Side-chain requirements of a nanobody against the Rubritalea SOUL heme-binding protein

The site considered here on the SOUL heme-binding protein of Rubritalea poses a mixed chemical problem. A loop rich in proline and other nonpolar residues lies among lysines, arginines and asparagines, so a binder must cover hydrophobic surface without stranding the polar groups around it.

The target sequence is: MKRVTKWIVSGMGLLGLTLFATMTASAIEKPEFEQLVKDGKMEVRKYAKIHIVSTSMEQEGQRNSAFRKLANYIGKGNEKQQKIKMTAPVIVDHSQKKDKADGAKVTMSFVVPKKVVEAGIPEPTDPDVKLSVIEGGKYAVTSFMNSNSEKARQEAITELRAWIKEKGYKEKGEPSFAFYNPPWIPQALRTNEVWIEID

The starting nanobody sequence is: QVQLQESGGGLVQPGGSLRLSCAASGFTFSDHAMSWVRQAPGEGREWVSSIDEDGENTWYADSVKGRFTIARDNVKNTLYLLMDSLKSDDTAVYYCAKHDVIGAWIVTTYWGQGTQVTVSS

Computed backbone of the complex, before any changes:
Amino acid sequence: MKRVTKWIVSGMGLLGLTLFATMTASAIEKPEFEQLVKDGKMEVRKYAKIHIVSTSMEQEGQRNSAFRKLANYIGKGNEKQQKIKMTAPVIVDHSQKKDKADGAKVTMSFVVPKKVVEAGIPEPTDPDVKLSVIEGGKYAVTSFMNSNSEKARQEAITELRAWIKEKGYKEKGEPSFAFYNPPWIPQALRTNEVWIEID
Amino acid sequence: QVQLQESGGGLVQPGGSLRLSCAASGFTFSDHAMSWVRQAPGEGREWVSSIDEDGENTWYADSVKGRFTIARDNVKNTLYLLMDSLKSDDTAVYYCAKHDVIGAWIVTTYWGQGTQVTVSS
Repeated sequence: MKRVTKWIVSGMGLLGLTLFATMTASAIEKPEFEQLVKDGKMEVRKYAKIHIVSTSMEQEGQRNSAFRKLANYIGKGNEKQQKIKMTAPVIVDHSQKKDKADGAKVTMSFVVPKKVVEAGIPEPTDPDVKLSVIEGGKYAVTSFMNSNSEKARQEAITELRAWIKEKGYKEKGEPSFAFYNPPWIPQALRTNEVWIEID
Repeated sequence: QVQLQESGGGLVQPGGSLRLSCAASGFTFSDHAMSWVRQAPGEGREWVSSIDEDGENTWYADSVKGRFTIARDNVKNTLYLLMDSLKSDDTAVYYCAKHDVIGAWIVTTYWGQGTQVTVSS
């Protein structure tokens, strides 16, 4: 009688792929706010002071140059040569300043990350780049599509102002635009906002 | 020369999983945001997901949020898409895309050859 010895080969355990799906899915840092009112696409938000880095341009067509100056600041164009993480939104003010005779001014701003504010915001090396703040307060906010259309931007302002008046709020400042998405995100999926400070 | 080669597609049942890979060469991979884009038969290209240069920020289409995970390995110059809970609506050719940002709102996009994903019972 032949005895057959069966070799049992232990399978190696498949220790799992630990490509963590980061369930926190929170992509880009944004300023925190308290939502005070929600009325369809119309909101009132309370923001704390927002630290920003800004540059001005004479015309809206110079937004690419303004973006590059700010991107350079967060890349290493500061006195600490510190790489700073990109945030959202990019804020664009189309307001005309009273003491300028040469027409509308456009200011582009990046929000400074909370950790950088806490550690000390490094000074820009480019004289055209300035540190500043958006003061804390209440903001009326609405969303709109087609961020590249002046008509769409003006319609959003008109709609928001009509809503502000209907609710009995008072405007405290000029409109700002907030653009939340990088250029590789499809236009139809971008989040674009108009902000107006209110009392 | 920019080269993007996708792999890991195939036939899978609904509820199944796949991992797509995109091998990148001909550019400094870690300097560029990357995306996955898909195209179903007879349809236009649909953006799926994006990841920034260092992989700290990710973006997803609403149709894939919570099911798909984008990742990158900047040592291996490889982009990944982990697809879980696959549905028939996910059937498409999946393309790897490299973005060159030339302005605040202007981007040039380079595409791979694509890999077929088929979700069928």

Residues are numbered sequentially along each chain, without an antibody numbering scheme. All structures and binding outcomes described here are computed rather than measured.

Initially, nanobody residues Ala33, Trp47, Trp59, His99, Val101 and Val107 gather around the target's Pro182 to Pro186 loop. In CDR2, Asp52 and Asp54 form salt bridges with target Lys85, while in CDR3, Ala104 and Trp105 meet target Phe67 and Phe179, respectively. Each design is made from, and compared with, the best so far, called the template. Replacements are always in the nanobody.

Thr58Leu/His99Ala is predicted to be strongly deleterious. In the template, Thr58 has no stable target contact, whereas His99 rests against target Trp184. Losing that ring may leave the tryptophan poorly supported, but the variant cannot be placed reliably on the target, so its contacts are unknown.

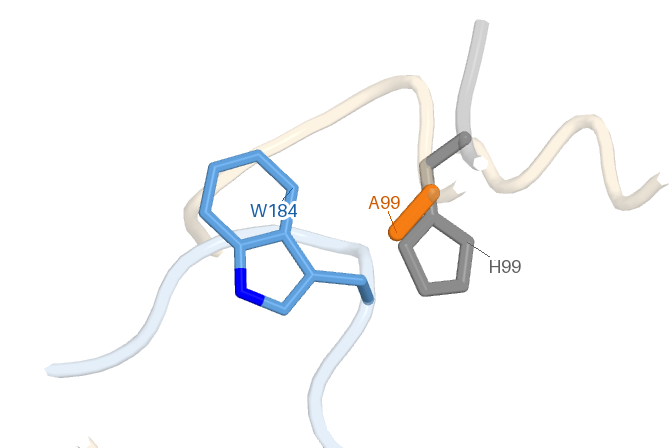
His99Ala near target Trp184, with the variant overlaid on the template's pose, the old side chain gray, the new one orange and the target blue. These views use one predicted model apiece and draw its polar contacts as dashes; a bond that most other predictions lack is treated as absent in the text.

Glu53Asp/Asn57Ile is expected to enhance affinity greatly. Glu53 has no consistent partner, but the shorter Asp53 forms a salt bridge with target Lys83. Ile57 gives up a hydrogen bond to the target's Ile28 backbone and lies against Ile28, Lys85 and Met86. The nanobody shifts, letting its residues 56 and 58 make backbone hydrogen bonds with target Ser26. Both replacements enter the template, their contributions unresolved.

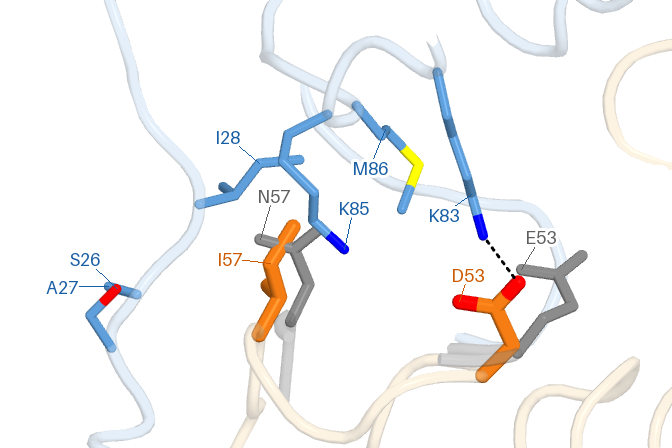
Glu53Asp/Asn57Ile with target Ile28, Lys83, Lys85 and Met86.

Ala104Tyr/Ile106Asp is predicted to be beneficial. Tyr104 retains alanine's contact with target Phe67, extends to Val90, Phe179 and Pro183, and hydrogen-bonds to the Asn181 backbone. Its ring and hydroxyl plausibly suit a nonpolar patch with a polar edge. Asp106 hydrogen-bonds to target Asn64, which isoleucine only grazes. As the pose changes, nanobody Trp105 moves from target Val90 and Met108 to Ser147 and Asn148. This design becomes the template.

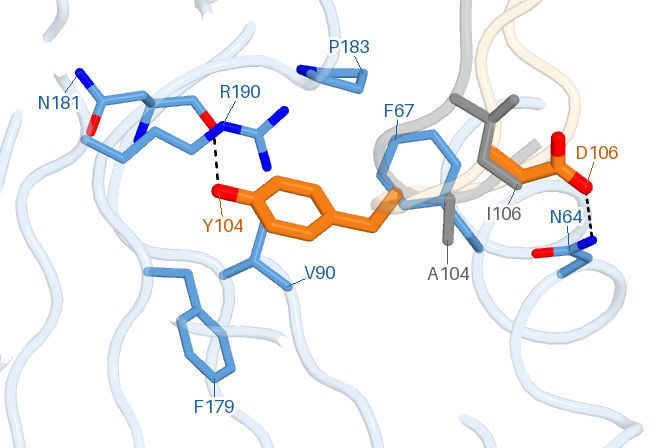
Ala104Tyr/Ile106Asp with target Asn64, Phe67, Val90, Phe179 and Asn181.

Ile57Trp/Ile102His is predicted to be neutral. Where Ile57 now contacts only target Ile28, tryptophan spreads over Ser26 to Ile28, Lys85 and Met86 and bonds to the Ala27 backbone. His102 preserves a main-chain hydrogen bond to target Arg68. The shifted pose costs Asp106 its bond to target Asn64, perhaps offsetting the gains, and the template is unchanged.

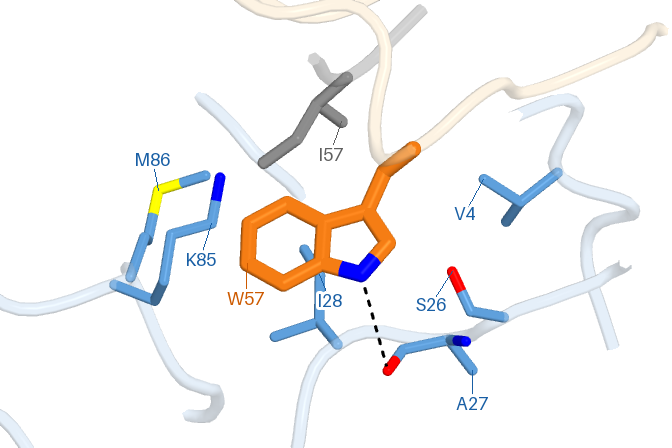
Ile57Trp with target Ser26, Ala27, Ile28, Lys85 and Met86.

With Asp53Trp/Gly103Phe, the modelled interaction gets much weaker. Trp53 exchanges the salt bridge to target Lys83 for nonpolar contact with Ala71 and Met86, and Phe103 reaches target Arg63. The nanobody moves, and its Trp105 and Asp106 lose their hydrogen bonds, suggesting that the added bulk displaces useful polar interactions.

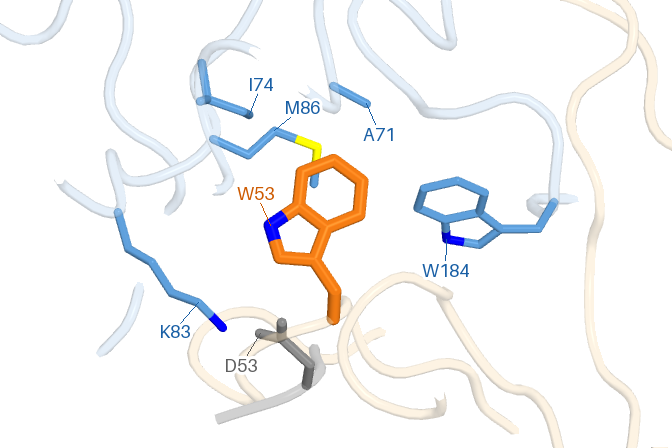
Asp53Trp with target Ala71, Lys83 and Met86.

Glu56Ser/Gly103Met is predicted to diminish binding sharply. Ser56 hydrogen-bonds to target Ser26 and Lys85, which glutamate only skims, while Met103 makes as little contact as glycine. In the altered pose, Tyr104 loses its packing with target Phe179 and Asn181, and Asp106 its bond to target Asn64. Glycine may matter here for the shape it allows CDR3 to adopt.

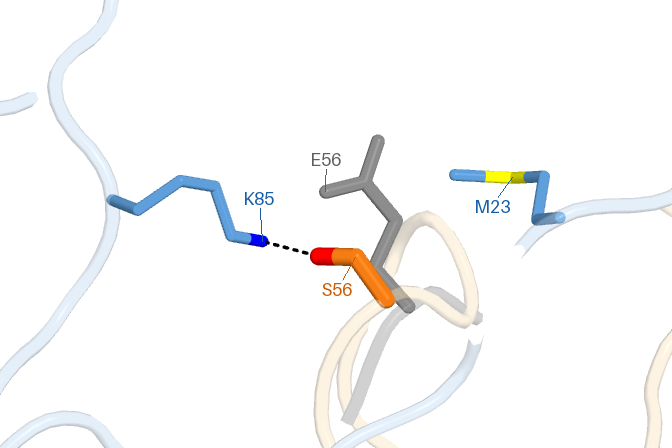
Glu56Ser with target Met23 and Lys85.

Ser50Leu/Ile57Glu is predicted to be highly damaging. Leu50 meets target Trp184 more fully than serine does, but Glu57 all but loses the contact with target Ile28. A carboxylate may be poorly suited to this nonpolar neighbor and an already acidic CDR2, although crowding by leucine is also possible.

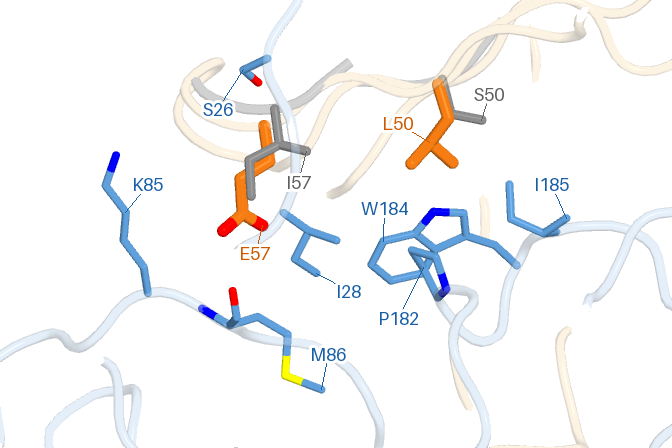
Ser50Leu/Ile57Glu with target Ile28, Lys85 and Trp184.

Val101Tyr/Trp105His is expected to reduce affinity substantially. Tyr101 touches the same residues as valine. His105 keeps target Asn148 but loses Arg63, Phe179 and the hydrogen bond to Ser147, and neighboring CDR3 contacts loosen as the pose shifts. The smaller ring probably cannot span the surface that an indole covers.

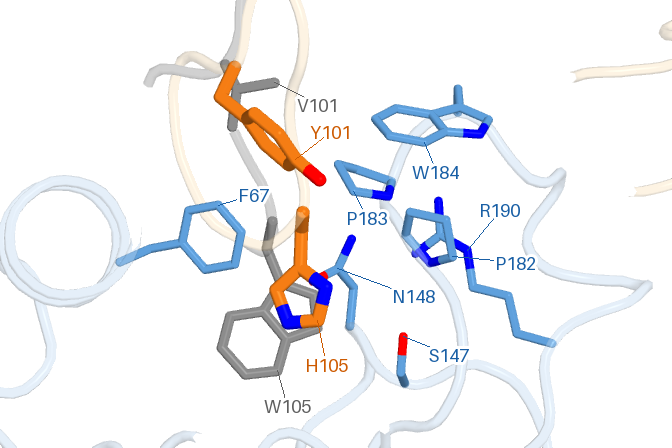
Val101Tyr/Trp105His with target Phe67, Ser147, Asn148 and Trp184.

Ser50Gly/Trp105Phe is predicted to be strongly deleterious. Position 50 remains marginal to target Trp184. With the nanobody repositioned, Phe105 holds target Arg63 and Asn148 but loses Phe179 and the Ser147 hydrogen bond, consistent with a ring that is smaller and has no donor group.

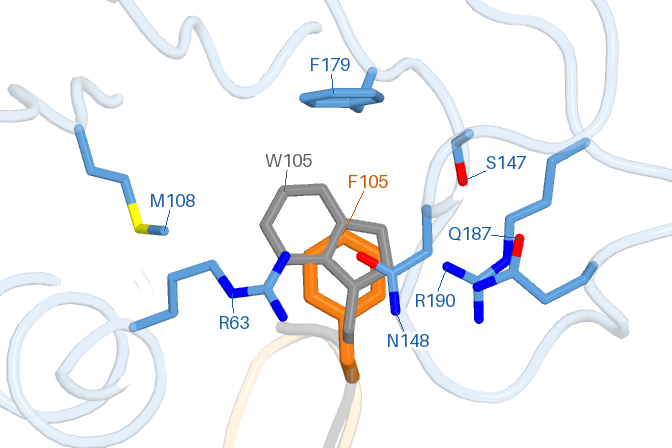
Trp105Phe with target Arg63, Ser147, Asn148 and Phe179.

For Glu56Asp/Trp105Phe, the modelled interaction gets weaker. Asp56 gains a salt bridge to target Lys85 and a backbone bond to Ser26. Phe105 retains target Phe179 this time, yet the Ser147 bond is again absent, and Tyr104 loses packing against target Asn181 and Pro183. Aromatic contact alone may not substitute for tryptophan.

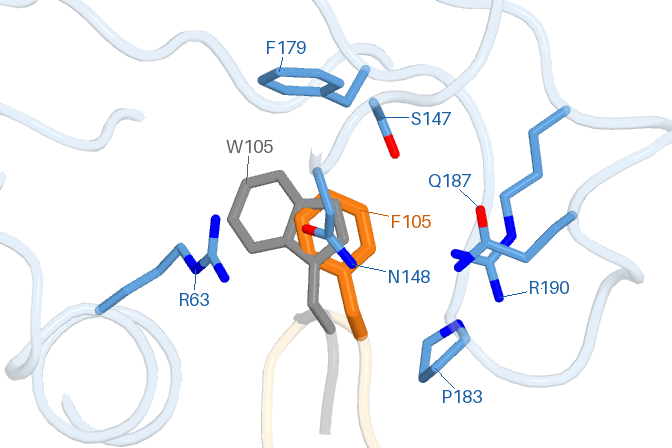
Trp105Phe with target Arg63, Ser147, Phe179 and Pro183.

Ile102Leu/Trp105Leu is predicted to diminish binding greatly. Leu102 keeps the main-chain bond to target Arg68, but Leu105 trades all of tryptophan's contacts for a backbone bond to target Asn64. The pose changes, and Tyr104 separates from target Val90 and Asn181, which suggests that the two CDR3 aromatics help position each other.

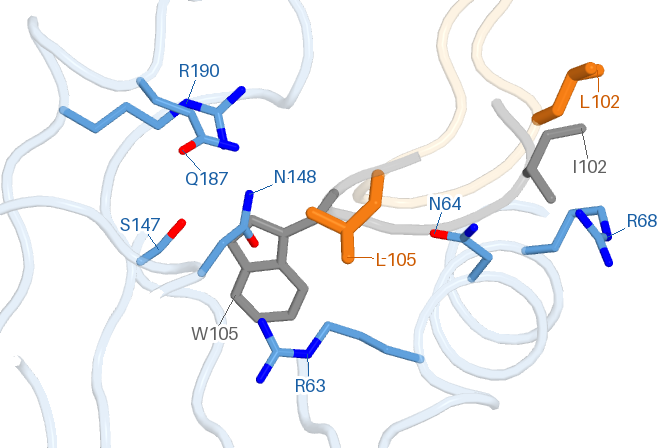
Ile102Leu/Trp105Leu with target Arg63, Asn64, Arg68 and Ser147.

Glu56Asp/Ile102Pro is predicted to be severely damaging. Asp56 again pairs with target Lys85, and Pro102 retains the bond to target Arg68, so the local contacts do not explain the result. Proline may constrain CDR3 unfavorably, since Tyr104 loses target Val90 and Trp105 its bond to target Ser147.

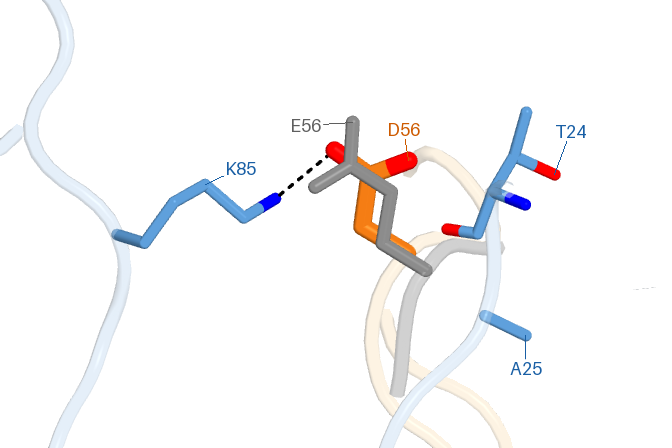
Glu56Asp with target Thr24, Ala25 and Lys85.

Ile102Trp/Tyr104Glu is expected to reduce affinity. Trp102 maintains the backbone bond to target Arg68. Glu104 forms a salt bridge with target Arg63 and still touches Phe67, but relinquishes Val90, Phe179, Asn181 and Pro183. The new charge pair apparently does not repay the lost aromatic coverage.

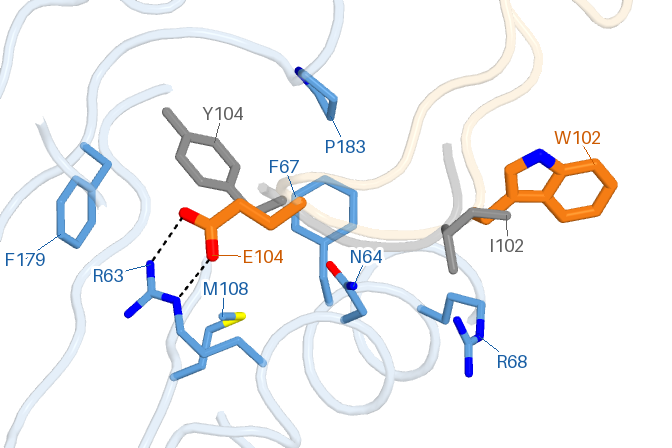
Ile102Trp/Tyr104Glu with target Arg63, Phe67, Arg68 and Phe179.

With Thr58Val/Gly103Leu, the modelled interaction gets far weaker. Val58 lacks threonine's hydroxyl, though its backbone bonds to target Ser26. Leu103 settles against target Asn64, while Tyr104 loses target Asn181 and Pro183. A side chain at 103 again coincides with disturbed contacts nearby, supporting a conformational role for glycine.

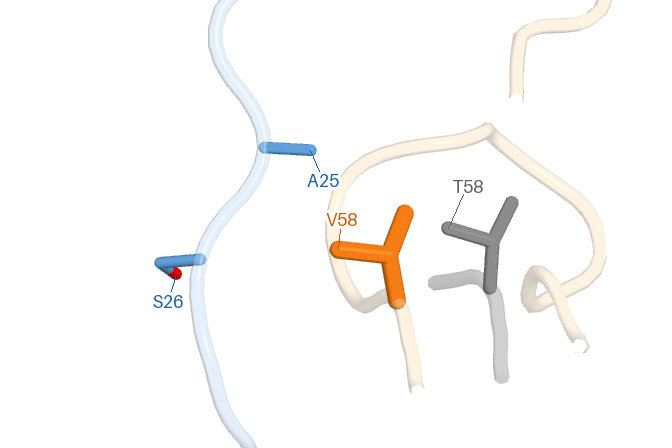
Thr58Val with target Ala25 and Ser26.

Ile57Gln/Tyr104Glu is predicted to be deleterious. Gln57 preserves the contact with target Ile28. Glu104 pairs with target Arg63 and touches Phe67 and Met108, but lacks tyrosine's wider packing and its bond to Asn181. The same outcome with a different accompanying replacement points toward the loss of tyrosine.

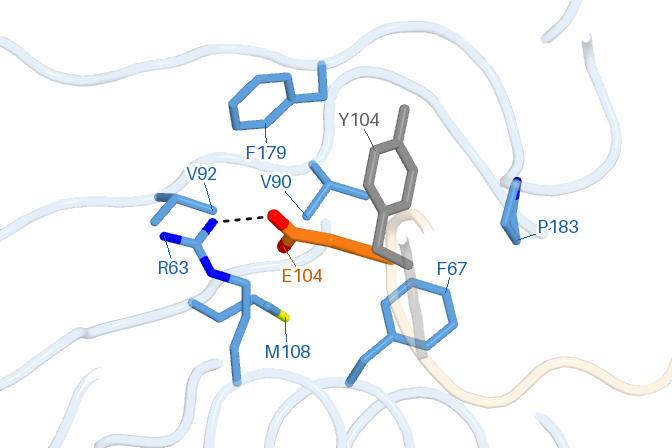
Tyr104Glu with target Arg63, Phe67, Met108 and Phe179.

Ser50Asp/Asp53Lys is expected to reduce affinity drastically. No dependable binding geometry emerges, so any explanation rests on the template. There, Lys53 would face the like charge of target Lys83, and Asp50 would put a carboxylate beside the target's nonpolar Trp184 and Ile185.

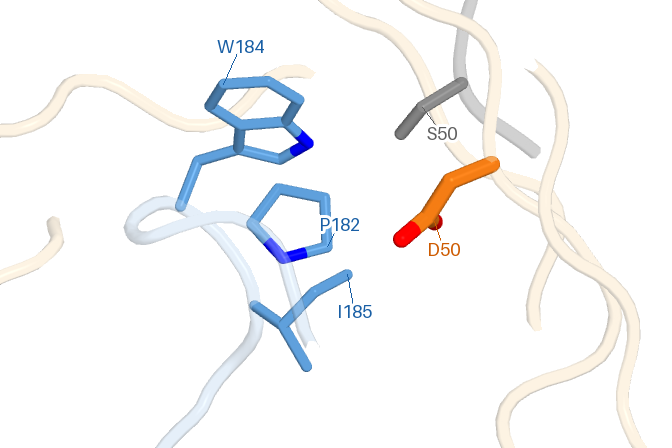
Ser50Asp with target Pro182, Trp184 and Ile185.

Ile57Asn/His99Tyr is predicted to boost binding. Both positions keep their partners, the restored Asn57 against target Ile28 and Tyr99 against target Trp184. Elsewhere, Trp59 gains target Ile28 and Tyr104 gains packing and a backbone hydrogen bond with target Arg190, although Val101 leaves target Trp184. The larger ring at 99 may cover that tryptophan better, but neither replacement is tested alone. Both pass into the template.

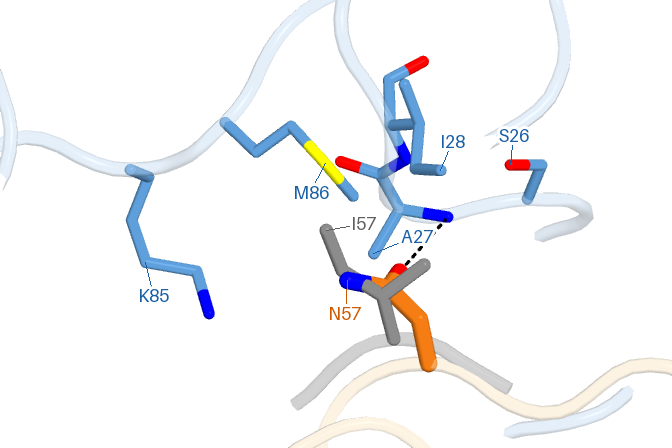
Ile57Asn with target Ser26, Ile28 and Lys85.

Trp59Met/Tyr104Phe is predicted to be strongly deleterious. Met59 keeps only target Ile185, losing Ile28, Pro182 and Trp184. Phe104 remains on the nonpolar patch but has no hydroxyl for the target's Asn181 backbone, and the Arg190 contacts disappear as the pose shifts. Either replacement could account for the decline.

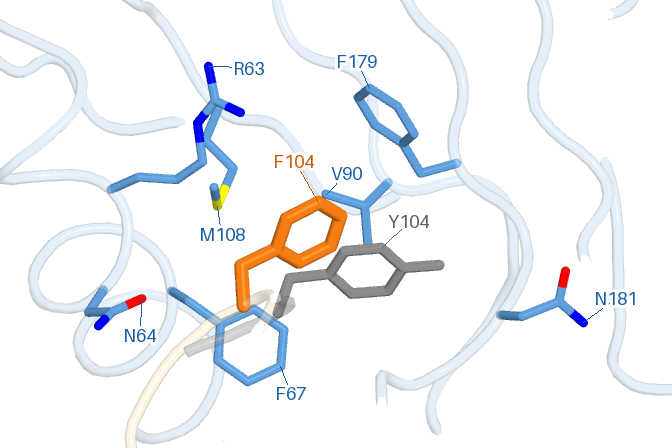
Tyr104Phe with target Phe67, Val90, Phe179 and Asn181.

The best design overall is therefore the one produced by Ile57Asn/His99Tyr. It differs from the start by Glu53Asp/His99Tyr/Ala104Tyr/Ile106Asp, has a confidently modelled interface, and is predicted to bind far more strongly.

Its sequence is: QVQLQESGGGLVQPGGSLRLSCAASGFTFSDHAMSWVRQAPGEGREWVSSIDDDGENTWYADSVKGRFTIARDNVKNTLYLLMDSLKSDDTAVYYCAKYDVIGYWDVTTYWGQGTQVTVSS

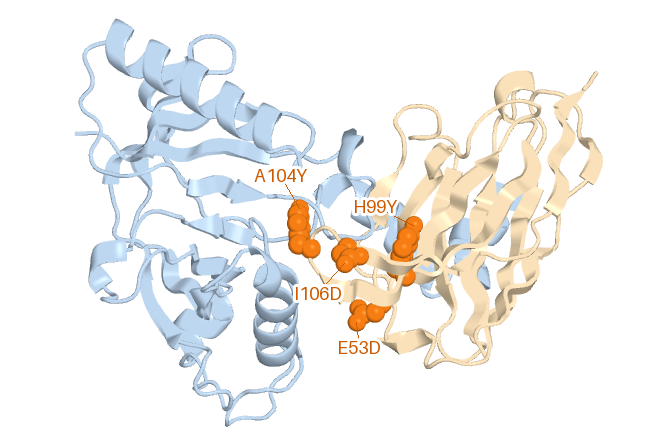
The whole final complex, with the target pale blue, the nanobody pale orange and side chains that differ from the start as orange spheres.

Because the replacements come in pairs, preferences at single positions remain inferences. The predictions favor aromatic coverage of the target's Pro182 to Pro186 loop by nanobody Trp47, Trp59 and Tyr99, supported by the smaller Ala33, Val101 and Val107. At 104 and 105 they favor rings that also form hydrogen bonds: tyrosine to join target Phe67, Val90 and Phe179 with the Asn181 backbone, and tryptophan to span target Arg63, Ser147 and Phe179. Around this core, acidic side chains at 52, 53, 54 and 56 complement target Lys83 and Lys85, and Asp106 suits target Asn64.

Nanobody position 57 appears to accept varied uncharged side chains, and position 102 contacts the target through its backbone. The predictions disfavor designs that enlarge Gly103, put proline at 102, replace Ser50, place an acid at 57 or remove the one at 53, or shrink the rings at 59, 99, 104 or 105. In these models, a new local contact seldom compensates for unseating Tyr104 and Trp105.